# Substitutions in a minibinder against a rubrerythrin diiron-binding domain protein

The target is a bacterial rubrerythrin diiron-binding domain-containing protein: MSVFAASDIVEVAIRIEENGVNFYKFAEQIAKQQEAKELFAHLALEEVKHKKIFEQIFAKMEKSNTPESYEGEYNAYLRSYVDNNIIFTKEAMDKELSKVKDTIAAFDFAIRRELDSILYYHEIKKLVPAAQHGTIEQVIEEERKHFSILTEMKKRFTKQ

The starting design is a 64-residue minibinder: GMTFDEFLREVRELVERVKDAPSGSDEGREAKEALYDFMEYAALQLTEEQANELMREAARVMRQ

In silico complex, binder last:
Amino acid sequence: MSVFAASDIVEVAIRIEENGVNFYKFAEQIAKQQEAKELFAHLALEEVKHKKIFEQIFAKMEKSNTPESYEGEYNAYLRSYVDNNIIFTKEAMDKELSKVKDTIAAFDFAIRRELDSILYYHEIKKLVPAAQHGTIEQVIEEERKHFSILTEMKKRFTKQ
Amino acid sequence: GMTFDEFLREVRELVERVKDAPSGSDEGREAKEALYDFMEYAALQLTEEQANELMREAARVMRQ
């Protein structure tokens, strides 16, 4: 596999969002406080919305005869980033979730997950057709809000 | 404490460490853990607007 096609990059984004849905449903189940449960349930729905957005982008790119692809240093950077930061298998995800034992650990995992997705989506925005840039930027902005909300709620629970 | 300019400088350095680390290396994992810890620390010290700006800077450097 010598070149990342833009559709491959978006397929990774779909997987990131699917992992997010699964995580937030799990976090809702283990959280003790009602406010945390409600936040995690809401964030699971947000990740479903984001997954559908990337599925729509992917479908449009699949209809193209020759989607854009990128070579050289940029492609190598993206491969390294994906290899180091993205959980691809259900087995690997289940292993990581087994380490999340309480509400604070769920906030820790959620916060790190949101940062990872924000950084990845910034990297890939330039690699998809320009028509999709505004949509991806909107997803990024929503993920930044999620990061802020999670960090603030963790702070409140830690102080109490 | 740290000034906001110092937060910006530190996040740039941490992101560069993540970018420069060999794929699958211990150095990469440690750099990423340092970045997570720093961003969480920053969120507790900074206003929401400053923390969001710091996040935008991290993303900008990652994209370079």

The site is a helical surface where the target's nonpolar I111, L115, I118 and F147 lie among charged residues such as R112, D116, R144 and K154, with Y77 and Y81 contributed by an earlier stretch of the chain. The binder meets it with its second and third helices. Every structure and outcome described here is computed, and none comes from a binding measurement.

Each round alters the parent sequence, meaning the best design so far. Positions up to 64 are the binder's, and all higher numbers are the target's.

Round 1. M62R, near the end of helix 3, is predicted to be neutral. Like methionine, arginine lies against the target's Y81 and hydrogen-bonds to Y77. It adds a salt bridge to E123, but the binder's K32 loses its own to D116, and the two changes may cancel. The starting design remains the parent sequence.

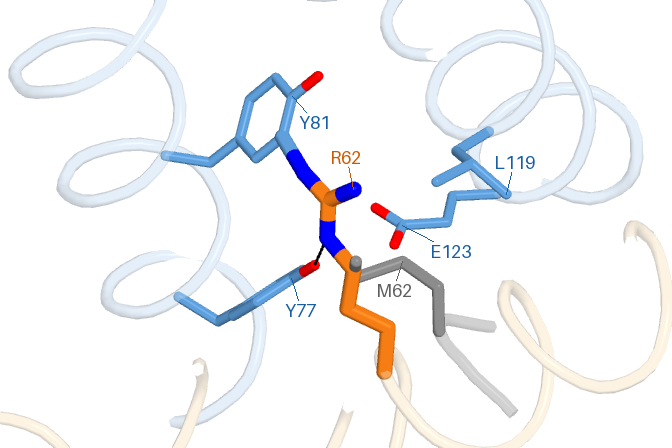
M62R beside the target's Y77, Y81, L119 and E123, with the old side chain in gray, the new one in orange and target residues in blue. Each close-up shows one of several predicted models, with close polar atoms joined by dashes; only those that persist from model to model count as bonds in the text.

Round 2. R56K/A59H, both in helix 3, gives a poorer predicted binder and is dropped. In the parent sequence R56 rests on the target's R144 and A59 on H122. The variant cannot be placed reliably on the target. Histidine may be too bulky where alanine fits, but its effect cannot be separated from the lysine's.

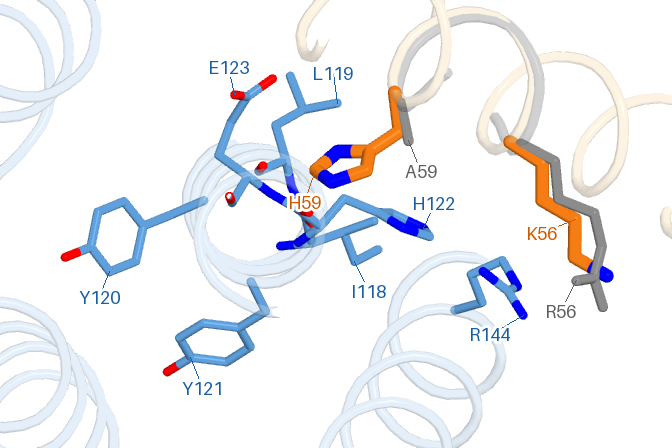
R56K/A59H laid onto the parent's pose, near the target's I118, L119, H122, E123 and R144.

Round 3. R56E is predicted to be harmless, though no improvement, and is not kept. Glutamate gives up the packing against the target's R144 and only grazes H122. Since even a charge reversal is tolerated, that packing seems to contribute little in this background.

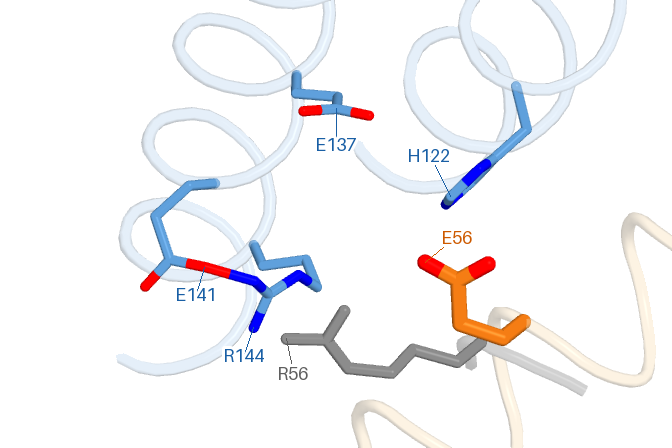
R56E with the target's H122, E137, E141 and R144.

Round 4. E40Q/A51F is predicted to bind far better and becomes the parent sequence. On helix 2, E40 forms a salt bridge with the target's K154 but sits close to the negative D108. Neutral glutamine holds K154 through a hydrogen bond and settles against I111 and T151. On helix 3, A51 makes no consistent contact, whereas phenylalanine reaches R144 and F147. Elsewhere the binder's L44 gains contact with E152 and R56 with H122, while D37 loses its salt bridge to R112 and M55 leaves R144. Relief of charge repulsion and added nonpolar burial are both plausible causes, and this round cannot apportion the gain.

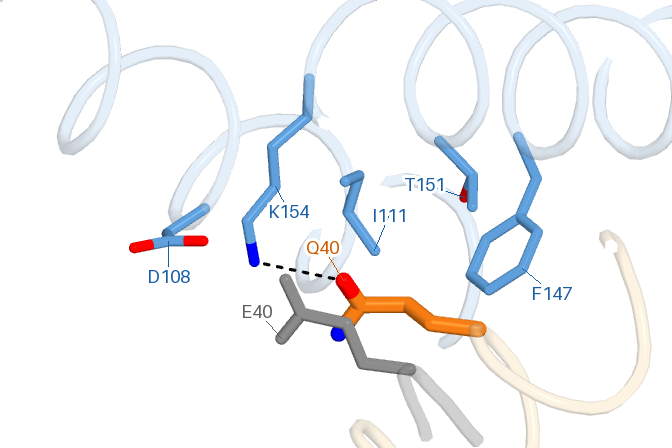
E40Q among the target's D108, I111, F147, T151 and K154.

Round 5. Q40E/M55L is predicted to be deleterious and is set aside. Glutamate recovers the salt bridge to the target's K154, along with the unfavorable approach to D108. On helix 3, leucine touches R144 in place of methionine's L115 and I118, and the binder's R56 and R63 lose their packing against H122 and E123. From this comparison alone, either substitution could be responsible.

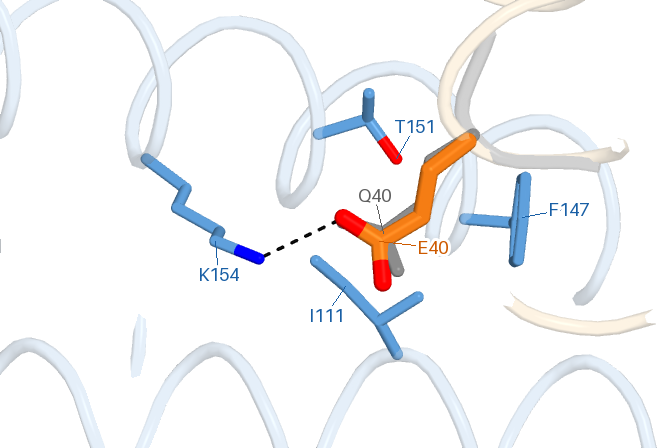
Q40E with the target's I111, F147, T151 and K154.

Round 6. With R56A the design is predicted to bind worse, so arginine stays. R56 now leans on the target's H122, which alanine scarcely reaches. The starting design lacks this contact, which may be why replacing the arginine is tolerated in round 3 and costly here.

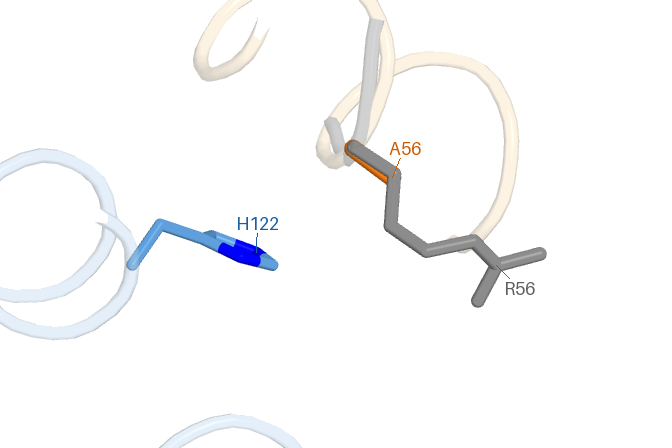
R56A next to the target's H122.

Round 7. M39I/N52E makes a far poorer predicted binder and is discarded. M39, on helix 2, covers the target's L115 and F147, while N52, on helix 3, hydrogen-bonds to E141 and touches R144. The variant has no dependable modelled pose, so any explanation is tentative: branched isoleucine may fit less well than flexible methionine, and glutamate would bring a negative charge up to E141.

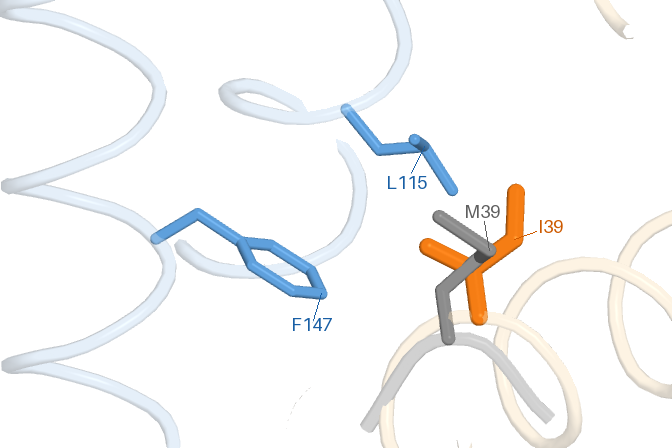
M39I with the target's L115 and F147.

Round 8. E33Q/L44F, both in helix 2, is predicted to be very harmful, and the parent sequence stands. E33 pairs with the target's R112, and L44 nestles against T151, E152 and K155. Glutamine cannot make that salt bridge, and phenylalanine may crowd the leucine's site. The variant's placement is too uncertain to show either effect directly.

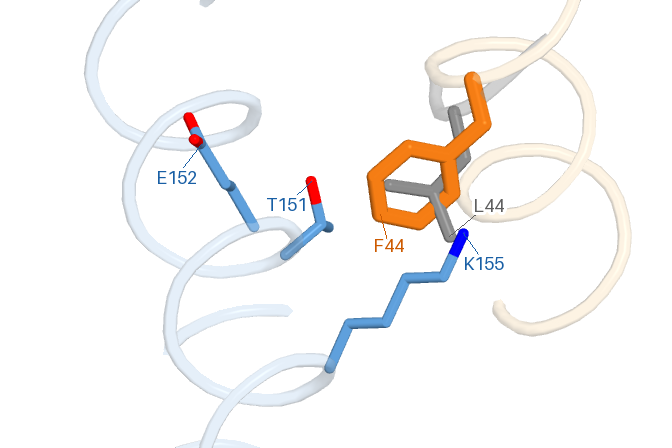
L44F beside the target's T151, E152 and K155.

Round 9. E33G is predicted to bind far worse and is not carried forward. The salt bridge to the target's R112 disappears, and glycine offers no lasting contact in return. Other contacts shift, with the binder's E48 and R56 losing packing while S23, A43 and M55 gain partners. The lost charge pair is a likely cause, though glycine's flexibility may also weaken helix 2.

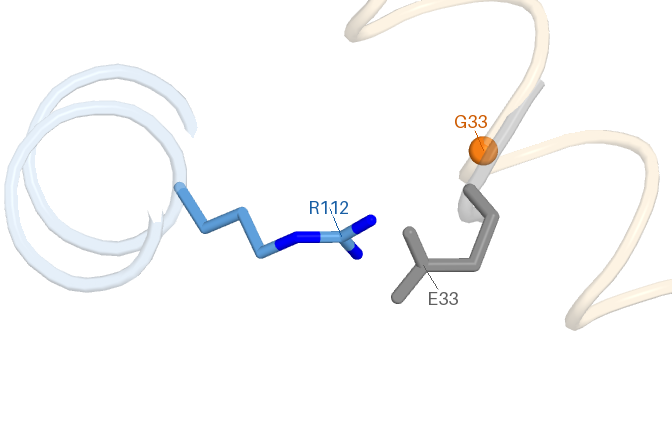
E33G and the target's R112.

Round 10. K32H/M62A is predicted to be strongly deleterious and is dropped. K32, on helix 2, hydrogen-bonds to the target's N85 and pairs with D116. Histidine, shorter and mostly uncharged, does neither and merely brushes Y77 and S80. Alanine at 62 still touches Y77 but loses Y81 and the backbone hydrogen bond. Both positions give up contacts, so neither can take the blame alone.

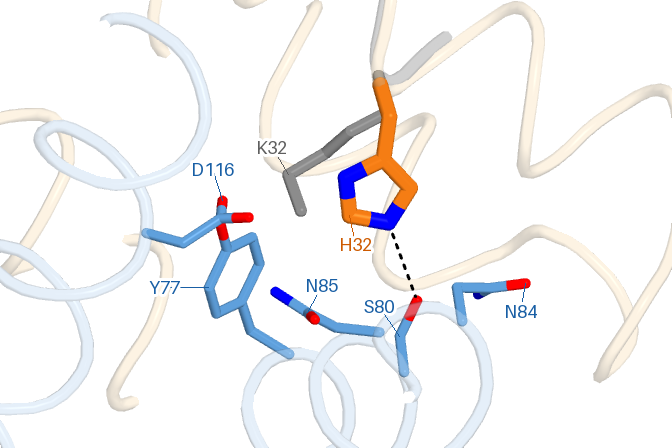
K32H among the target's Y77, S80, N84, N85 and D116.

Round 11. E48G, early in helix 3, yields a much poorer predicted binder, and glutamate is retained. E48 lies along the target's R144 and forms a salt bridge with it, despite the nearby negative E141. Glycine hardly meets R144, and the binder's N52 also stops packing there. The hold on R144 apparently outweighs the repulsion, and reduced helix stability may add to the cost.

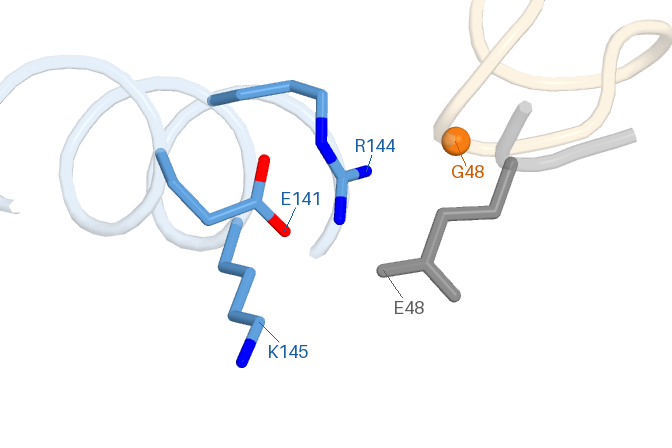
E48G with the target's E141, R144 and K145.

Round 12. K32Y/L35Y, on helix 2, is predicted to bind much worse and is set aside. In the parent sequence, K32 engages the target's N85 and D116, and L35 touches L115. No trustworthy pose emerges for the variant. Two large rings may be hard to accommodate, and the lysine's charge is gone as well.

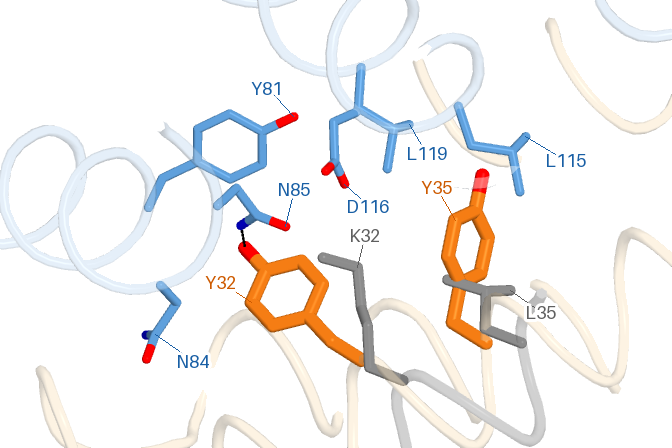
K32Y/L35Y near the target's Y81, N84, N85, L115, D116 and L119.

Round 13. Y36W, in the middle of helix 2, is predicted to be highly harmful, so tyrosine stays. Y36 packs against the target's R112, L115 and D116 and also hydrogen-bonds to D116. Tryptophan is larger and lacks the hydroxyl, so it probably cannot reproduce this fit, although the modelled complex is too uncertain to confirm that.

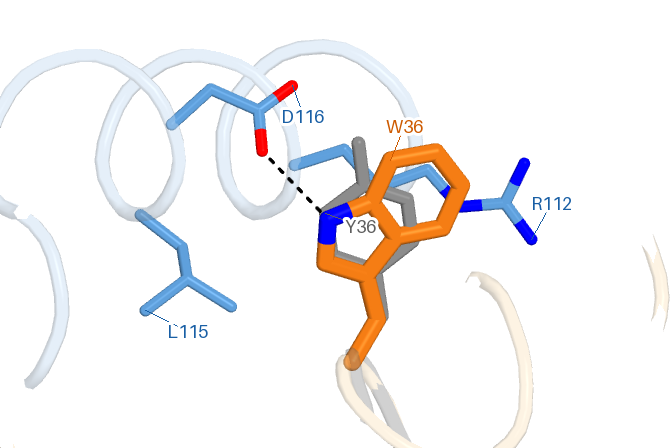
Y36W with the target's R112, L115 and D116.

Round 14. A43I/R56H is a far poorer predicted binder and is discarded. On helix 2, A43 touches the target's F147, and isoleucine extends this to S148 and T151. Histidine at 56 only skims H122 and R144. The weakened H122 contact recalls round 6, but the contacts do not readily explain so large a drop.

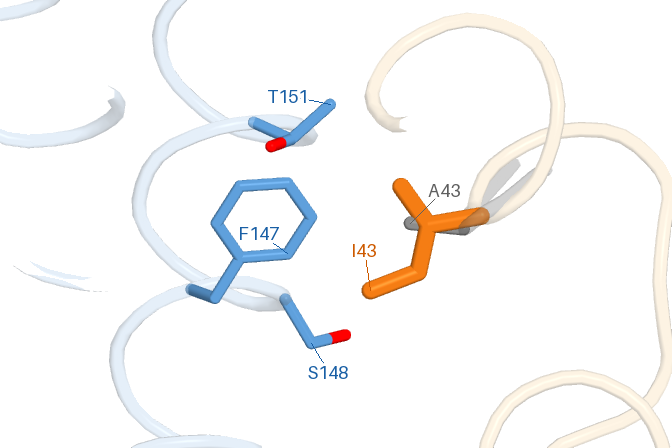
A43I beside the target's F147, S148 and T151.

Round 15. Y36F/Q40E is predicted to be severely deleterious, leaving the parent sequence unchanged. Phenylalanine lacks the hydroxyl with which Y36 can bond to the target's D116, and glutamate would return a negative charge to the neighborhood of D108. Both may matter, but the variant has no reliable pose against which to check them.

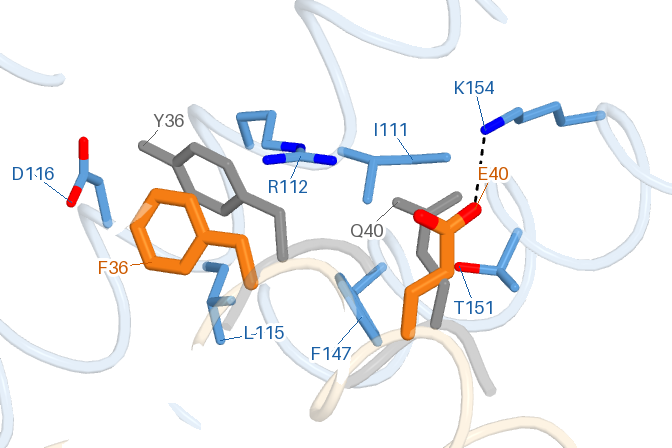
Y36F/Q40E among the target's I111, R112, L115, D116, F147, T151 and K154.

Round 16. R63D, at the tip of helix 3, is predicted to bind far worse and is not kept. R63 packs against the target's E123 and K126, despite sharing the lysine's charge. Aspartate complements that charge but is short, and makes only glancing contact with H122, K125 and K126. Farther off, the binder's M39 loses its packing on L115 and E48 its packing on R144. Reach seems to count for more here than matching the lysine's charge.

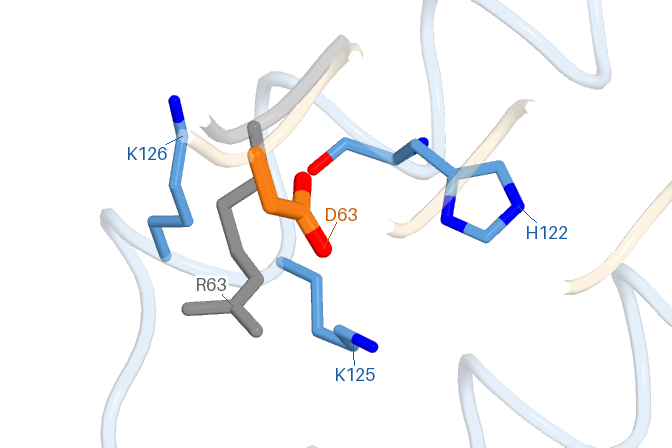
R63D, with the old binder laid onto the new pose, near the target's H122, K125 and K126.

Round 17. M55L is predicted to be beneficial and is carried forward. Leucine keeps methionine's contact with the target's I118 and exchanges L115 for R144. The binder's N52 gains a hydrogen bond to R144, while L35 loses touch with L115. The less flexible leucine may help seat helix 3 around R144.

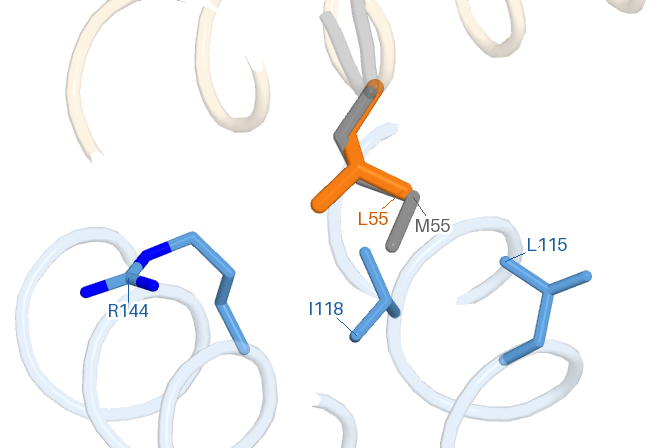
M55L with the target's L115, I118 and R144.

The best design overall, E40Q/A51F/M55L, is a far better predicted binder than the start and has a confidently modelled interface: GMTFDEFLREVRELVERVKDAPSGSDEGREAKEALYDFMQYAALQLTEEQFNELLREAARVMRQ

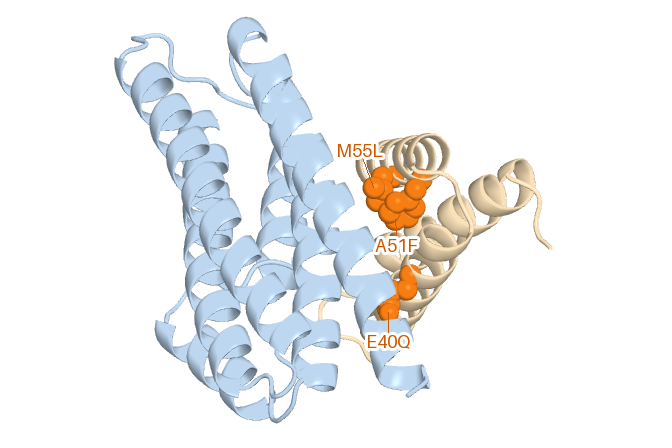
The final complex, with the target in pale blue, the binder in pale orange and the E40Q, A51F and M55L side chains as orange spheres.

On helix 2, the predictions favor a neutral polar side chain at 40, able to bond with the target's K154 without opposing D108. The poorer variant of round 5 differs from the final design only in having glutamate there, which isolates the benefit of glutamine. They also favor tyrosine at 36, against the target's L115 and D116, and glutamate at 33, paired with R112. The binder's K32 and the nonpolar M39, A43 and L44 look worth keeping, although each is changed only alongside another substitution.

On helix 3, the predictions favor surrounding the target's R144, with an acid at 48, a hydrogen-bonding amide at 52, leucine at 55 and an aromatic ring at 51 that also meets F147. Positions 51 and 52 are never tested alone. Long side chains suit 56 and 63, even though R56 is not among the final design's steady contacts, and 62 accepts methionine or arginine. The changes to avoid, as far as the predictions go, are glycine in place of the salt-bridging glutamates, an acid at 40 and a short acid at 63. Extra bulk at 35, 36, 43, 44 or 59 also calls for caution, since every variant carrying it is predicted to bind worse.